# Fitting a nanobody to the strand and helix of SUMO

How do you grip a patch of protein that is greasy in the middle and charged around the rim? On small ubiquitin-related modifier (SUMO), a β-strand runs beside a helix, with hydrophobic side chains between them and lysines, an arginine and glutamates nearby. A binder must cover the nonpolar surface without stranding those charges away from water.

The target: MLSSCFIPFLKSVGYFFFLLFPPQEGVKTENNDHINLKVAGQDGSVVQFKIKRHTPLSKLMKAYCERQGLSMRQIRFRFDGQPINETDTPAQLEMEDEDTIDVFQQQTGGVY

The starting nanobody: EVQLVESGGGLVQAGGSLRLSCVASGITSGLYHAAWYRQPPGNERDWVATIYEDLTMYADSVKGRFTVSRDNAKNTLYLQMNSLEPEDTATYYCWDEILDIWGQGTLVTVSS

This is the structural model for those sequences.
């Protein structure tokens, strides 16, 4: 309830801001097609990514696992406390520049 | 036959910039899955940045200062290094992950 009412609403203020403030604002950021994302591990490590807003996050997740020597089956990726699905994109999840993706150990039974 | 040749290293003052290049020869198209590593004097080789097609990744220590890119027409991988600090002093190596080959390295020395 709270995340659907407040957090997405706050993240969407940019669209609402457009409507309330005239388009002459000309404020530019360097996030046209790309955004910078941080991937934070439970050990405090951070890996920085630059990725297109429409690229599936599965590509980021695979690259992270390769870099860290981890298996996709051993960990979970979350944004704003929600699981990230393989076909999700930064645009679909309304990610903004410098947002953080969190990595957690997945409890699995009997994988050696 | 296939070789990676780094260039662009040298002596630079702290706060300065350098651009390293890594040219792949003996192959029509390489460095799509590639990385920069660095080895500070007397230390282990550290990962710096990775390019995975159109996605890039960075070690936290170089966040916002280094940018990896690829020029498809020149079959060349770049590392743009800004705001250099003495701790960036190292021999920088280019690595092609698919071919599992390394360049010879290029020395970067950052003076205070």
């Amino acid at each position: 309830m709270l995340s659907s009412c407040f957090i997405p609403f706050l993240k969407s203020v940019g669209y609402f801001f457009f409507l309330l403030f005239p388009p002459q604002e000309g404020v530019k950021t360097e996030n046209n097609d790309h955004i910078n994302l941080k991937v934070a591990g439970q050990d405090g490590s951070v890996v920085q990514f630059k990725i297109k807003r429409h690229t599936p996050l599965s590509k980021l997740m695979k690259a992270y696992c390769e870099r860290q020597g981890l298996s996709m089956r051993q960990i979970r990726f979350r944004f704003d406390g929600q699981p990230i699905n393989e076909t999700d994109t930064p645009a679909q999840l309304e990610m903004e520049d410098e947002d953080t993706i969190d990595v957690f150990q997945q409890q699995t039974g009997g994988v050696y | 036959e296939v070789q990676l040749v780094e260039s662009g290293g040298g002596l630079v003052q702290a706060g300065g910039s350098l651009r390293l290049s890594c040219v792949a020869s003996g192959i029509t198209s390489g460095l799509y899955h590639a990385a920069w590593y660095r080895q500070p004097p007397g230390n282990e080789r550290d990962w710096v940045a990775t390019i995975y097609e159109d996605l890039t990744m960075y070690a936290d220590s170089v966040k916002g200062r280094f940018t990896v890119s690829r020029d498809n027409a020149k079959n060349t991988l770049y590392l743009q290094m800004n705001s250099l600090e003495p701790e960036d002093t190292a021999t920088y190596y280019c690595w092609d992950e698919i071919l599992d080959i390394w360049g010879q390295g290029t020395l970067v020395t950052v003076s205070s």

Numbering is sequential along each chain, with no antibody scheme applied. The nanobody initially docks mostly through CDR2, whose T56 and Y58 form backbone hydrogen bonds with the target's strand. Framework residue W47 also rests against the target's V47 and R67.

Every structure and binding effect here is a model's prediction, and none has been measured. All mutations are in the binder. Each variant is built on and compared with the baseline, the best design so far.

## 1. L55V

The binder's L55, in CDR2, touches the target's F49 and I51 on the strand and K59 and L60 on the helix. Predicted affinity goes down with valine. The model cannot place this variant reliably, but valine is one carbon smaller and may underfill the groove.

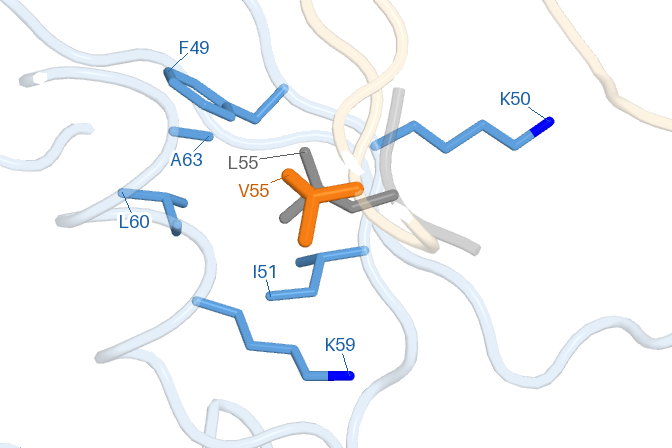
L55V beside the target's F49, I51, K59 and L60, with the old side chain gray, the new one orange and target residues blue. Here and below, any dashes link polar atoms that lie close in one sampled model; some don't hold up in repeat predictions, and the text doesn't count them.

## 2. Y52N, D54T, M57L

In CDR2, Y52 lies against the target's K59 and A63, D54 forms a salt bridge with that lysine, and M57 touches the target's V47, F49, A63 and R67. Against the baseline, these mutations sharply lower predicted affinity, and no dependable pose emerges. A ring, a charge and a flexible chain go at once, so the blame cannot be divided.

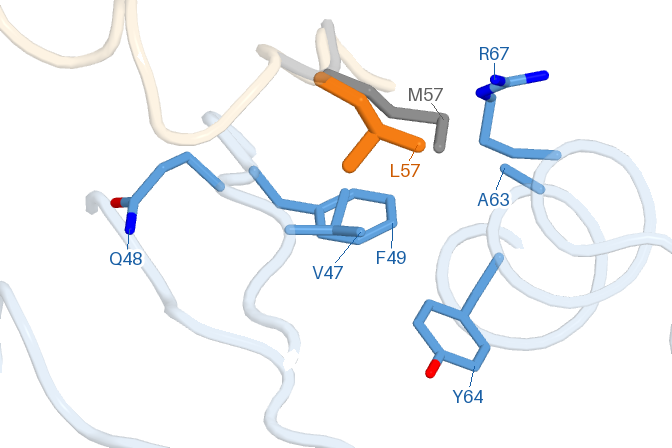
M57L overlaid on the baseline pose, near the target's V47, F49, A63 and R67.

## 3. Y52E, Y58F

The binder's Y52 covers the target's K59 and A63, while Y58 bonds through its backbone to the target's Q48. In the model, this pair seems to diminish affinity greatly, leaving the docking uncertain. Glutamate may be a poor substitute for a ring beside alanine, though the hydroxyl lost at 58 could also matter.

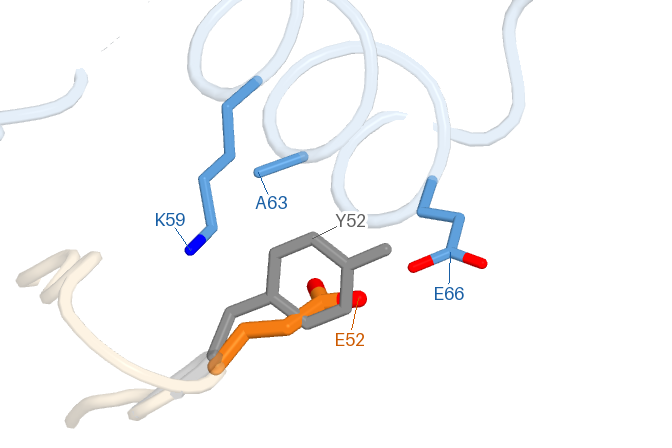
Y52E overlaid on the baseline pose, near the target's K59, A63 and E66.

## 4. T28G, H33Y, T56E

T28 and H33, in CDR1, have no consistent contact with the target. T56, in CDR2, shares a backbone hydrogen bond with the target's K50. What this variant does to predicted binding is improve it greatly, and it becomes the baseline.

The binder's E56 keeps the bond and now rests against that lysine, while D54 picks up the target's K52. The CDR1 positions still make no lasting contact. A long acidic side chain plausibly suits a lysine neighbor, although no salt bridge appears there and the three mutations share the credit.

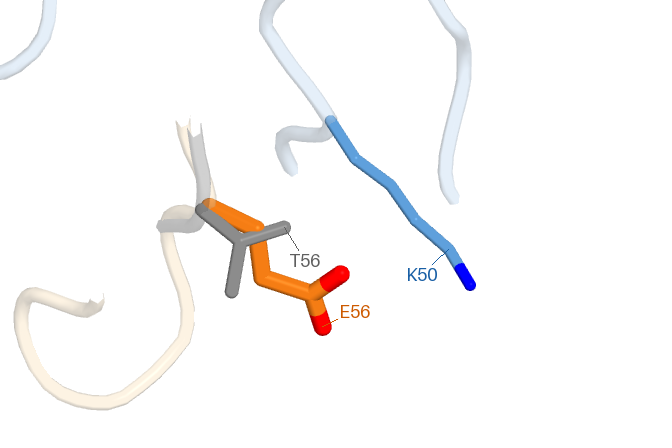
T56E beside the target's K50, with the previous binder overlaid on the variant's pose.

## 5. M57Y

The binder's M57 here touches the target's F49, A63 and R67. Our model suggests that tyrosine severely hinders recognition, and it finds no convincing pose. Methionine can bend between strand and helix, where a broad, rigid ring may not fit.

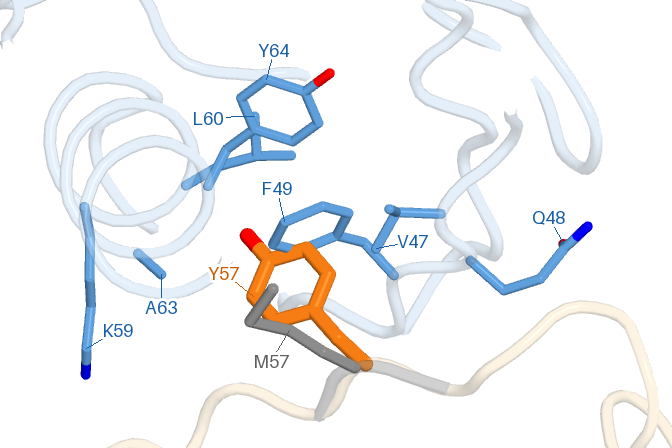
M57Y overlaid on the baseline pose, near the target's V47, F49, A63 and Y64.

## 6. Y58L

The binder's Y58 meets the target through its backbone bond to Q48. With leucine, predicted affinity is far down and the placement is unreliable. The contacts do not explain this, since leucine offers the same backbone atoms. Perhaps the ring supports the binder's own shape.

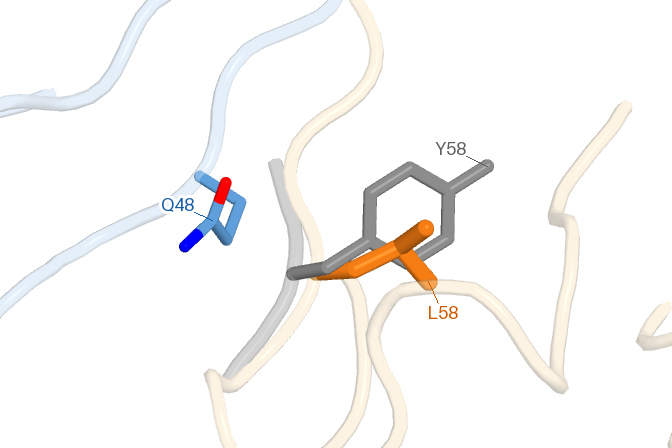
Y58L overlaid on the baseline pose, beside the target's Q48.

## 7. S29A, Y52F

S29, in CDR1, makes no persistent contact, while the binder's Y52 sits against the target's K59 and A63. Relative to the baseline, the pair raises predicted affinity, and both mutations are carried forward.

The binder's F52 keeps those partners and adds the target's K62 and E66, although D54 loses touch with the target's K52. Without its hydroxyl, the ring may settle better along the helix. A29 stays off the interface, but an indirect contribution remains possible.

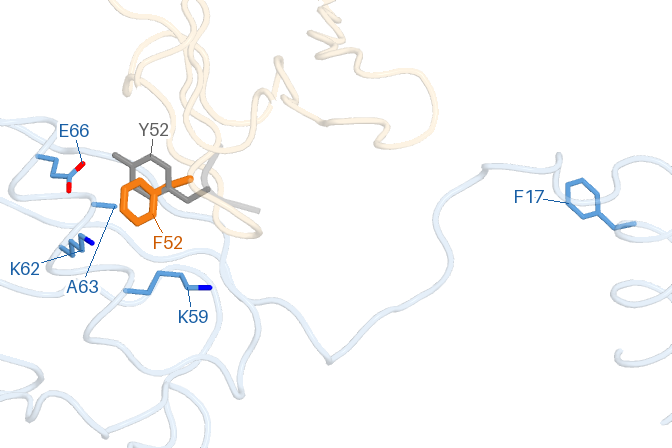
Y52F beside the target's K59, K62, A63 and E66.

## 8. E56L

The binder's E56 lies along the target's K50 and bonds to its backbone. Leucine seems to diminish modelled affinity drastically, and no trustworthy complex results. It could cover the lysine's carbon chain, but it offers nothing to the positive tip, which may be the problem.

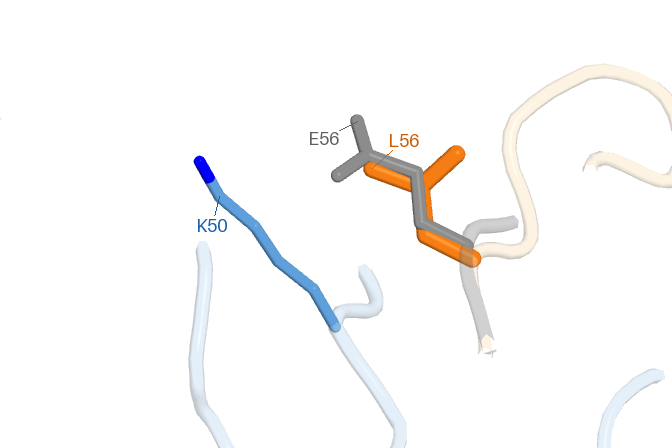
E56L overlaid on the baseline pose, beside the target's K50.

## 9. L55T

The binder's L55 sits among the target's F49, I51, K59 and L60. What threonine is expected to do to binding is reduce it heavily. With the pose unresolved, a likely reason is that threonine is short, like valine, and also brings a hydroxyl into an oily groove.

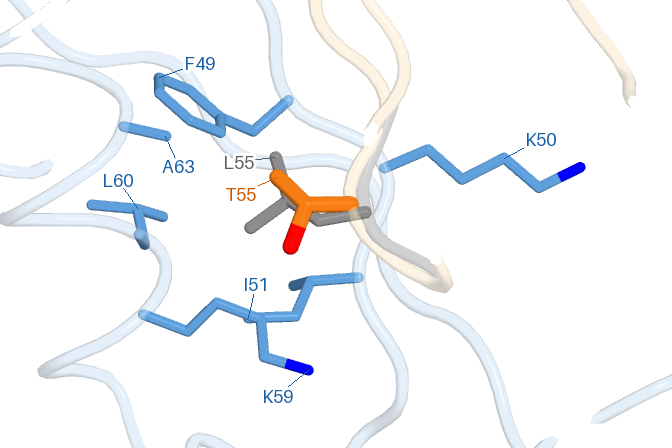
L55T overlaid on the baseline pose, near the target's F49, I51, K59 and L60.

## 10. E56S

The binder's E56 provides both a backbone bond and packing at the target's K50. Our model suggests that serine strongly hinders recognition.

S56 keeps the bond but loses the packing, and the pose shifts. The binder's Y58 gains contact with the target's Q48, but D60 loses its hydrogen bond to that residue. The binder's W47 and F52 also part from the target's V47 and E66, respectively. Glutamate's length or charge apparently helps hold the wider interface in place.

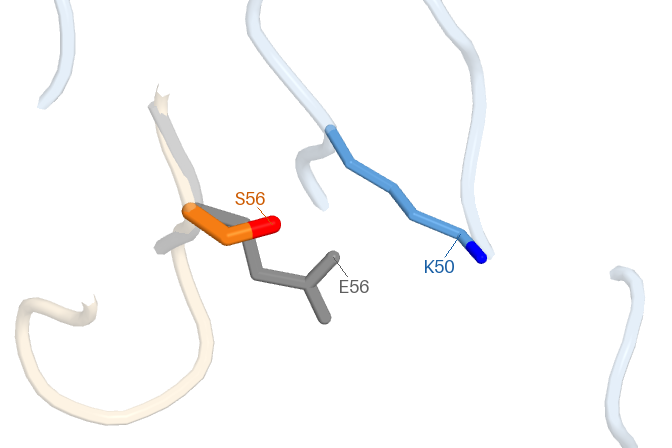
E56S beside the target's K50, with the previous binder overlaid on the variant's pose.

## 11. Y58G

Glycine removes the side chain of the binder's Y58, the backbone partner of the target's Q48. Computed affinity falls a long way, with no clear docking. Glycine may loosen the strand, but leucine also fares badly here, so the missing tyrosine may matter in ways the contacts don't reveal.

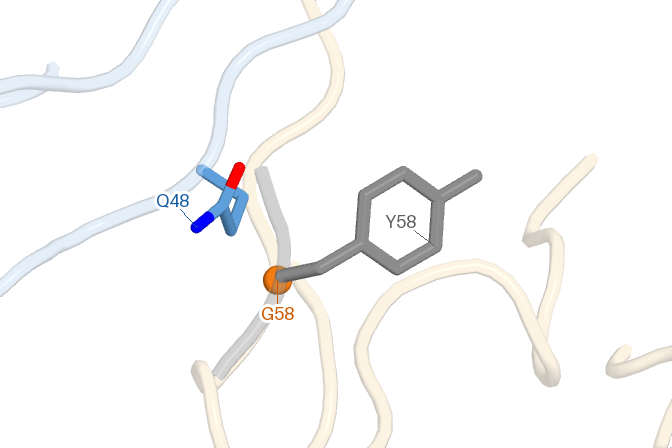
Y58G overlaid on the baseline pose, beside the target's Q48.

## 12. F52W, M57Q, Y58F

The binder's F52 touches the target's K59, K62, A63 and E66, and M57 touches its V47, F49, A63 and R67. Y58 pairs with the target's Q48. Measured against the baseline's prediction, modelled affinity is much lower, and the pose is uncertain. Extra bulk at 52, a polar amide at 57 or the lost hydroxyl at 58 could each be responsible.

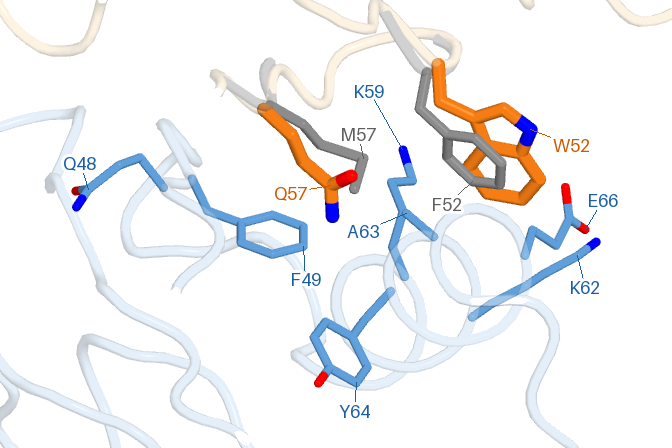
M57Q and F52W overlaid on the baseline pose, near the target's F49, K59, K62, A63 and E66.

## 13. L55I

Isoleucine moves the branch point of the binder's L55, which contacts the target's F49, I51, K59 and L60. The mutation seems to enhance predicted affinity, and it joins the baseline.

The binder's I55 keeps the first three partners and gives up the target's L60, while E53 gains packing against the target's K59. Isoleucine may combine enough bulk with a branched shape that favors a strand-like backbone. Valine and threonine branch the same way but are smaller.

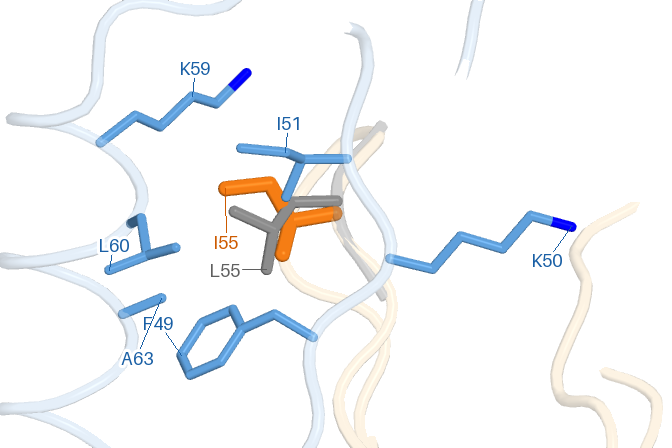
L55I beside the target's F49, I51, K59 and L60.

## 14. E53F, D54I, Y58A

The binder's E53 and D54 both form salt bridges with the target's K59, and Y58 bonds to the target's Q48. What this trio does to computed binding is reduce it steeply, leaving no credible pose. Removing both acids probably leaves the lysine poorly matched, although losing the tyrosine might be enough alone.

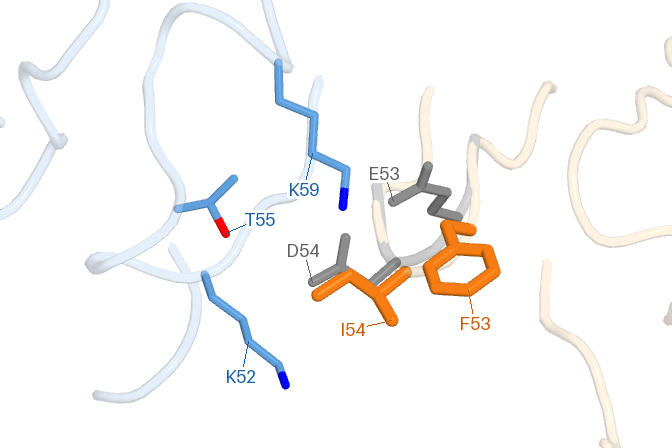
E53F and D54I overlaid on the baseline pose, near the target's K52, T55 and K59.

## 15. G30H

G30, in CDR1, has no regular contact with the target. Our model suggests that histidine leaves recognition about the same, so the baseline keeps glycine. The new side chain finds no steady partner either, which probably explains the indifference.

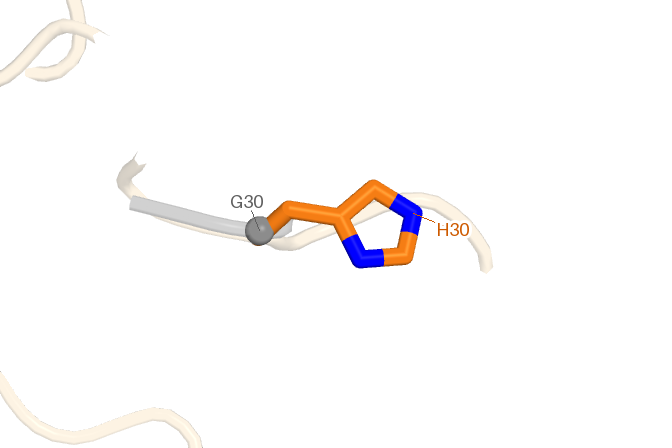
G30H, with no target residue close enough to draw.

## 16. I55Y

The binder's I55 nestles against the target's F49, I51 and K59. With tyrosine, predicted affinity is sharply down and the model settles on no reliable pose. The ring probably overfills a space that suits leucine and isoleucine.

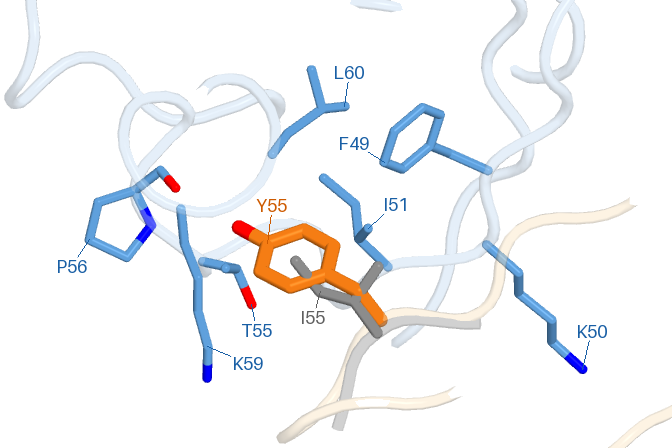
I55Y overlaid on the baseline pose, near the target's F49, I51, K59 and L60.

## 17. E56Q, M57V

The binder's E56 runs beside the target's K50, and M57 spans the target's V47, F49, A63 and R67. Compared with the baseline, the pair greatly lowers expected affinity and leaves the docking in doubt. Glutamine drops the charge while valine shortens the reach, and the two effects cannot be separated.

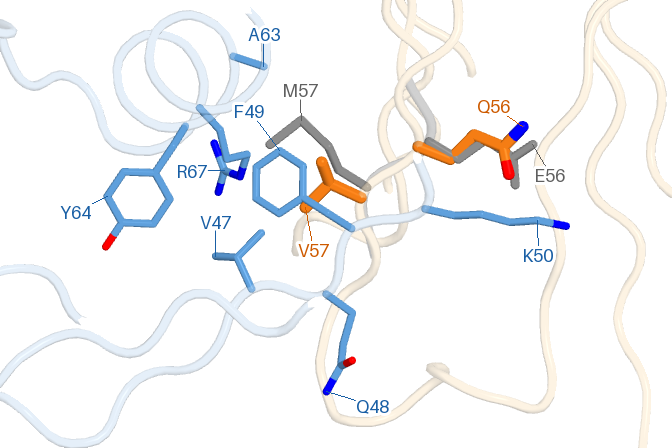
M57V and E56Q overlaid on the baseline pose, near the target's V47, F49, K50, A63 and R67.

## 18. F52W, D54L, Y58N

The binder's F52 now touches the target's K62, A63 and E66, while D54 and Y58 pair with the target's K59 and Q48. These mutations seem to diminish modelled affinity severely, with no secure placement. Losing a salt bridge or the tyrosine could explain it, so tryptophan's own effect remains unknown.

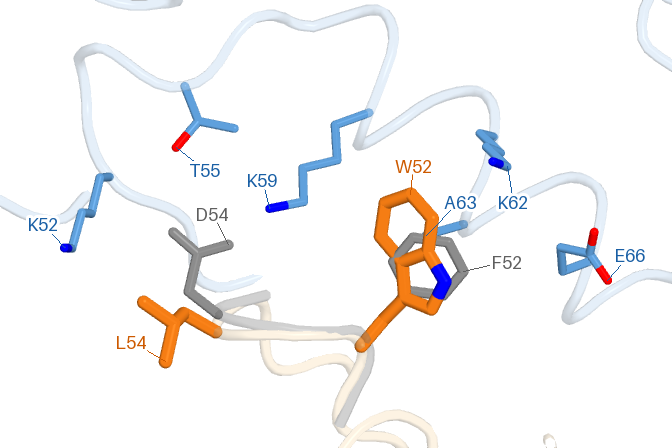
F52W and D54L overlaid on the baseline pose, near the target's K59, K62, A63 and E66.

## 19. E53A, E56I

The binder's E53 forms a salt bridge with the target's K59 and lies against it, while E56 accompanies the target's K50. What the pair is predicted to do to binding is reduce it substantially, and the pose is undetermined. Two lysines each lose an acidic neighbor, a plausible cost that cannot be assigned to either mutation.

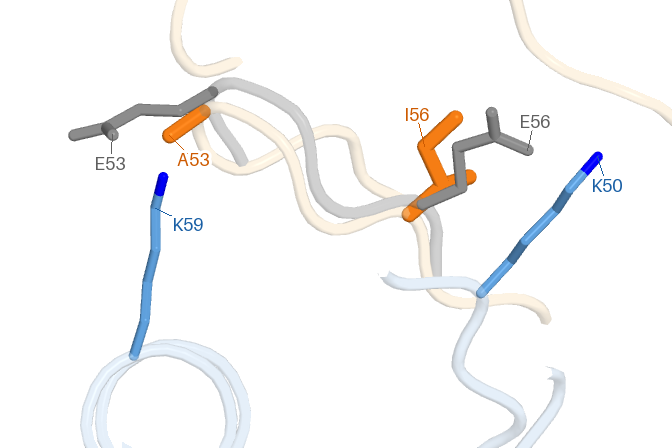
E56I and E53A overlaid on the baseline pose, near the target's K50 and K59.

## What this target wants

The best design is variant 13, carrying T28G, S29A, H33Y, Y52F, L55I and T56E. Its interface is confidently modelled, and its predicted binding is far better than that of the starting nanobody.

Its sequence: EVQLVESGGGLVQAGGSLRLSCVASGIGAGLYYAAWYRQPPGNERDWVATIFEDIEMYADSVKGRFTVSRDNAKNTLYLQMNSLEPEDTATYYCWDEILDIWGQGTLVTVSS

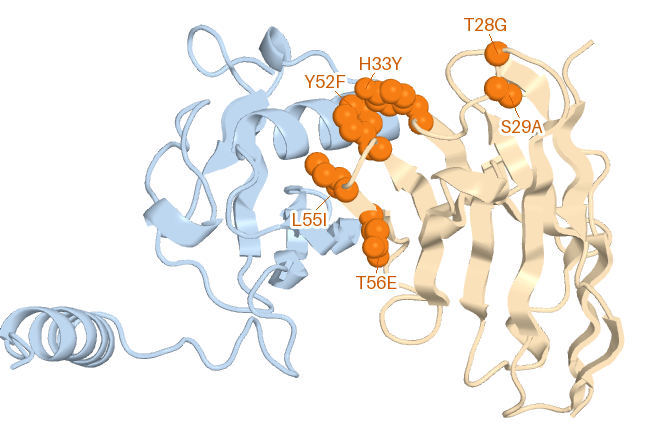
The whole final complex, with the target pale blue, the binder pale orange and side chains that differ from the start as orange spheres.

The predictions favor a CDR2 that pairs with the target's strand at Q48 and K50 and fills the adjoining groove. Binder position 55 does best with isoleucine, followed by leucine, against the target's F49 and I51. Position 57 favors flexible methionine among the residues tried. The best design also lays phenylalanine 52 along the helix, though that mutation was never tested alone.

Around this core, the predictions favor acids facing lysines: binder E56 beside the target's K50 and, on less direct evidence, E53 and D54 at the target's K59. Tyrosine is worth keeping at binder position 58, even though its contacts don't say why.

The framework adds support, with W47 against the target's V47 and R67, D60 at its V46 and Q48, and the binder's K63 forming a salt bridge with the target's E98. In CDR3, E97 remains near the target's like-charged E66. None of these positions was varied.

The predictions argue against small, polar or bulky aromatic residues at binder position 55, tyrosine at 57, trading the acid at 56 for leucine or serine, and stripping the ring from 58.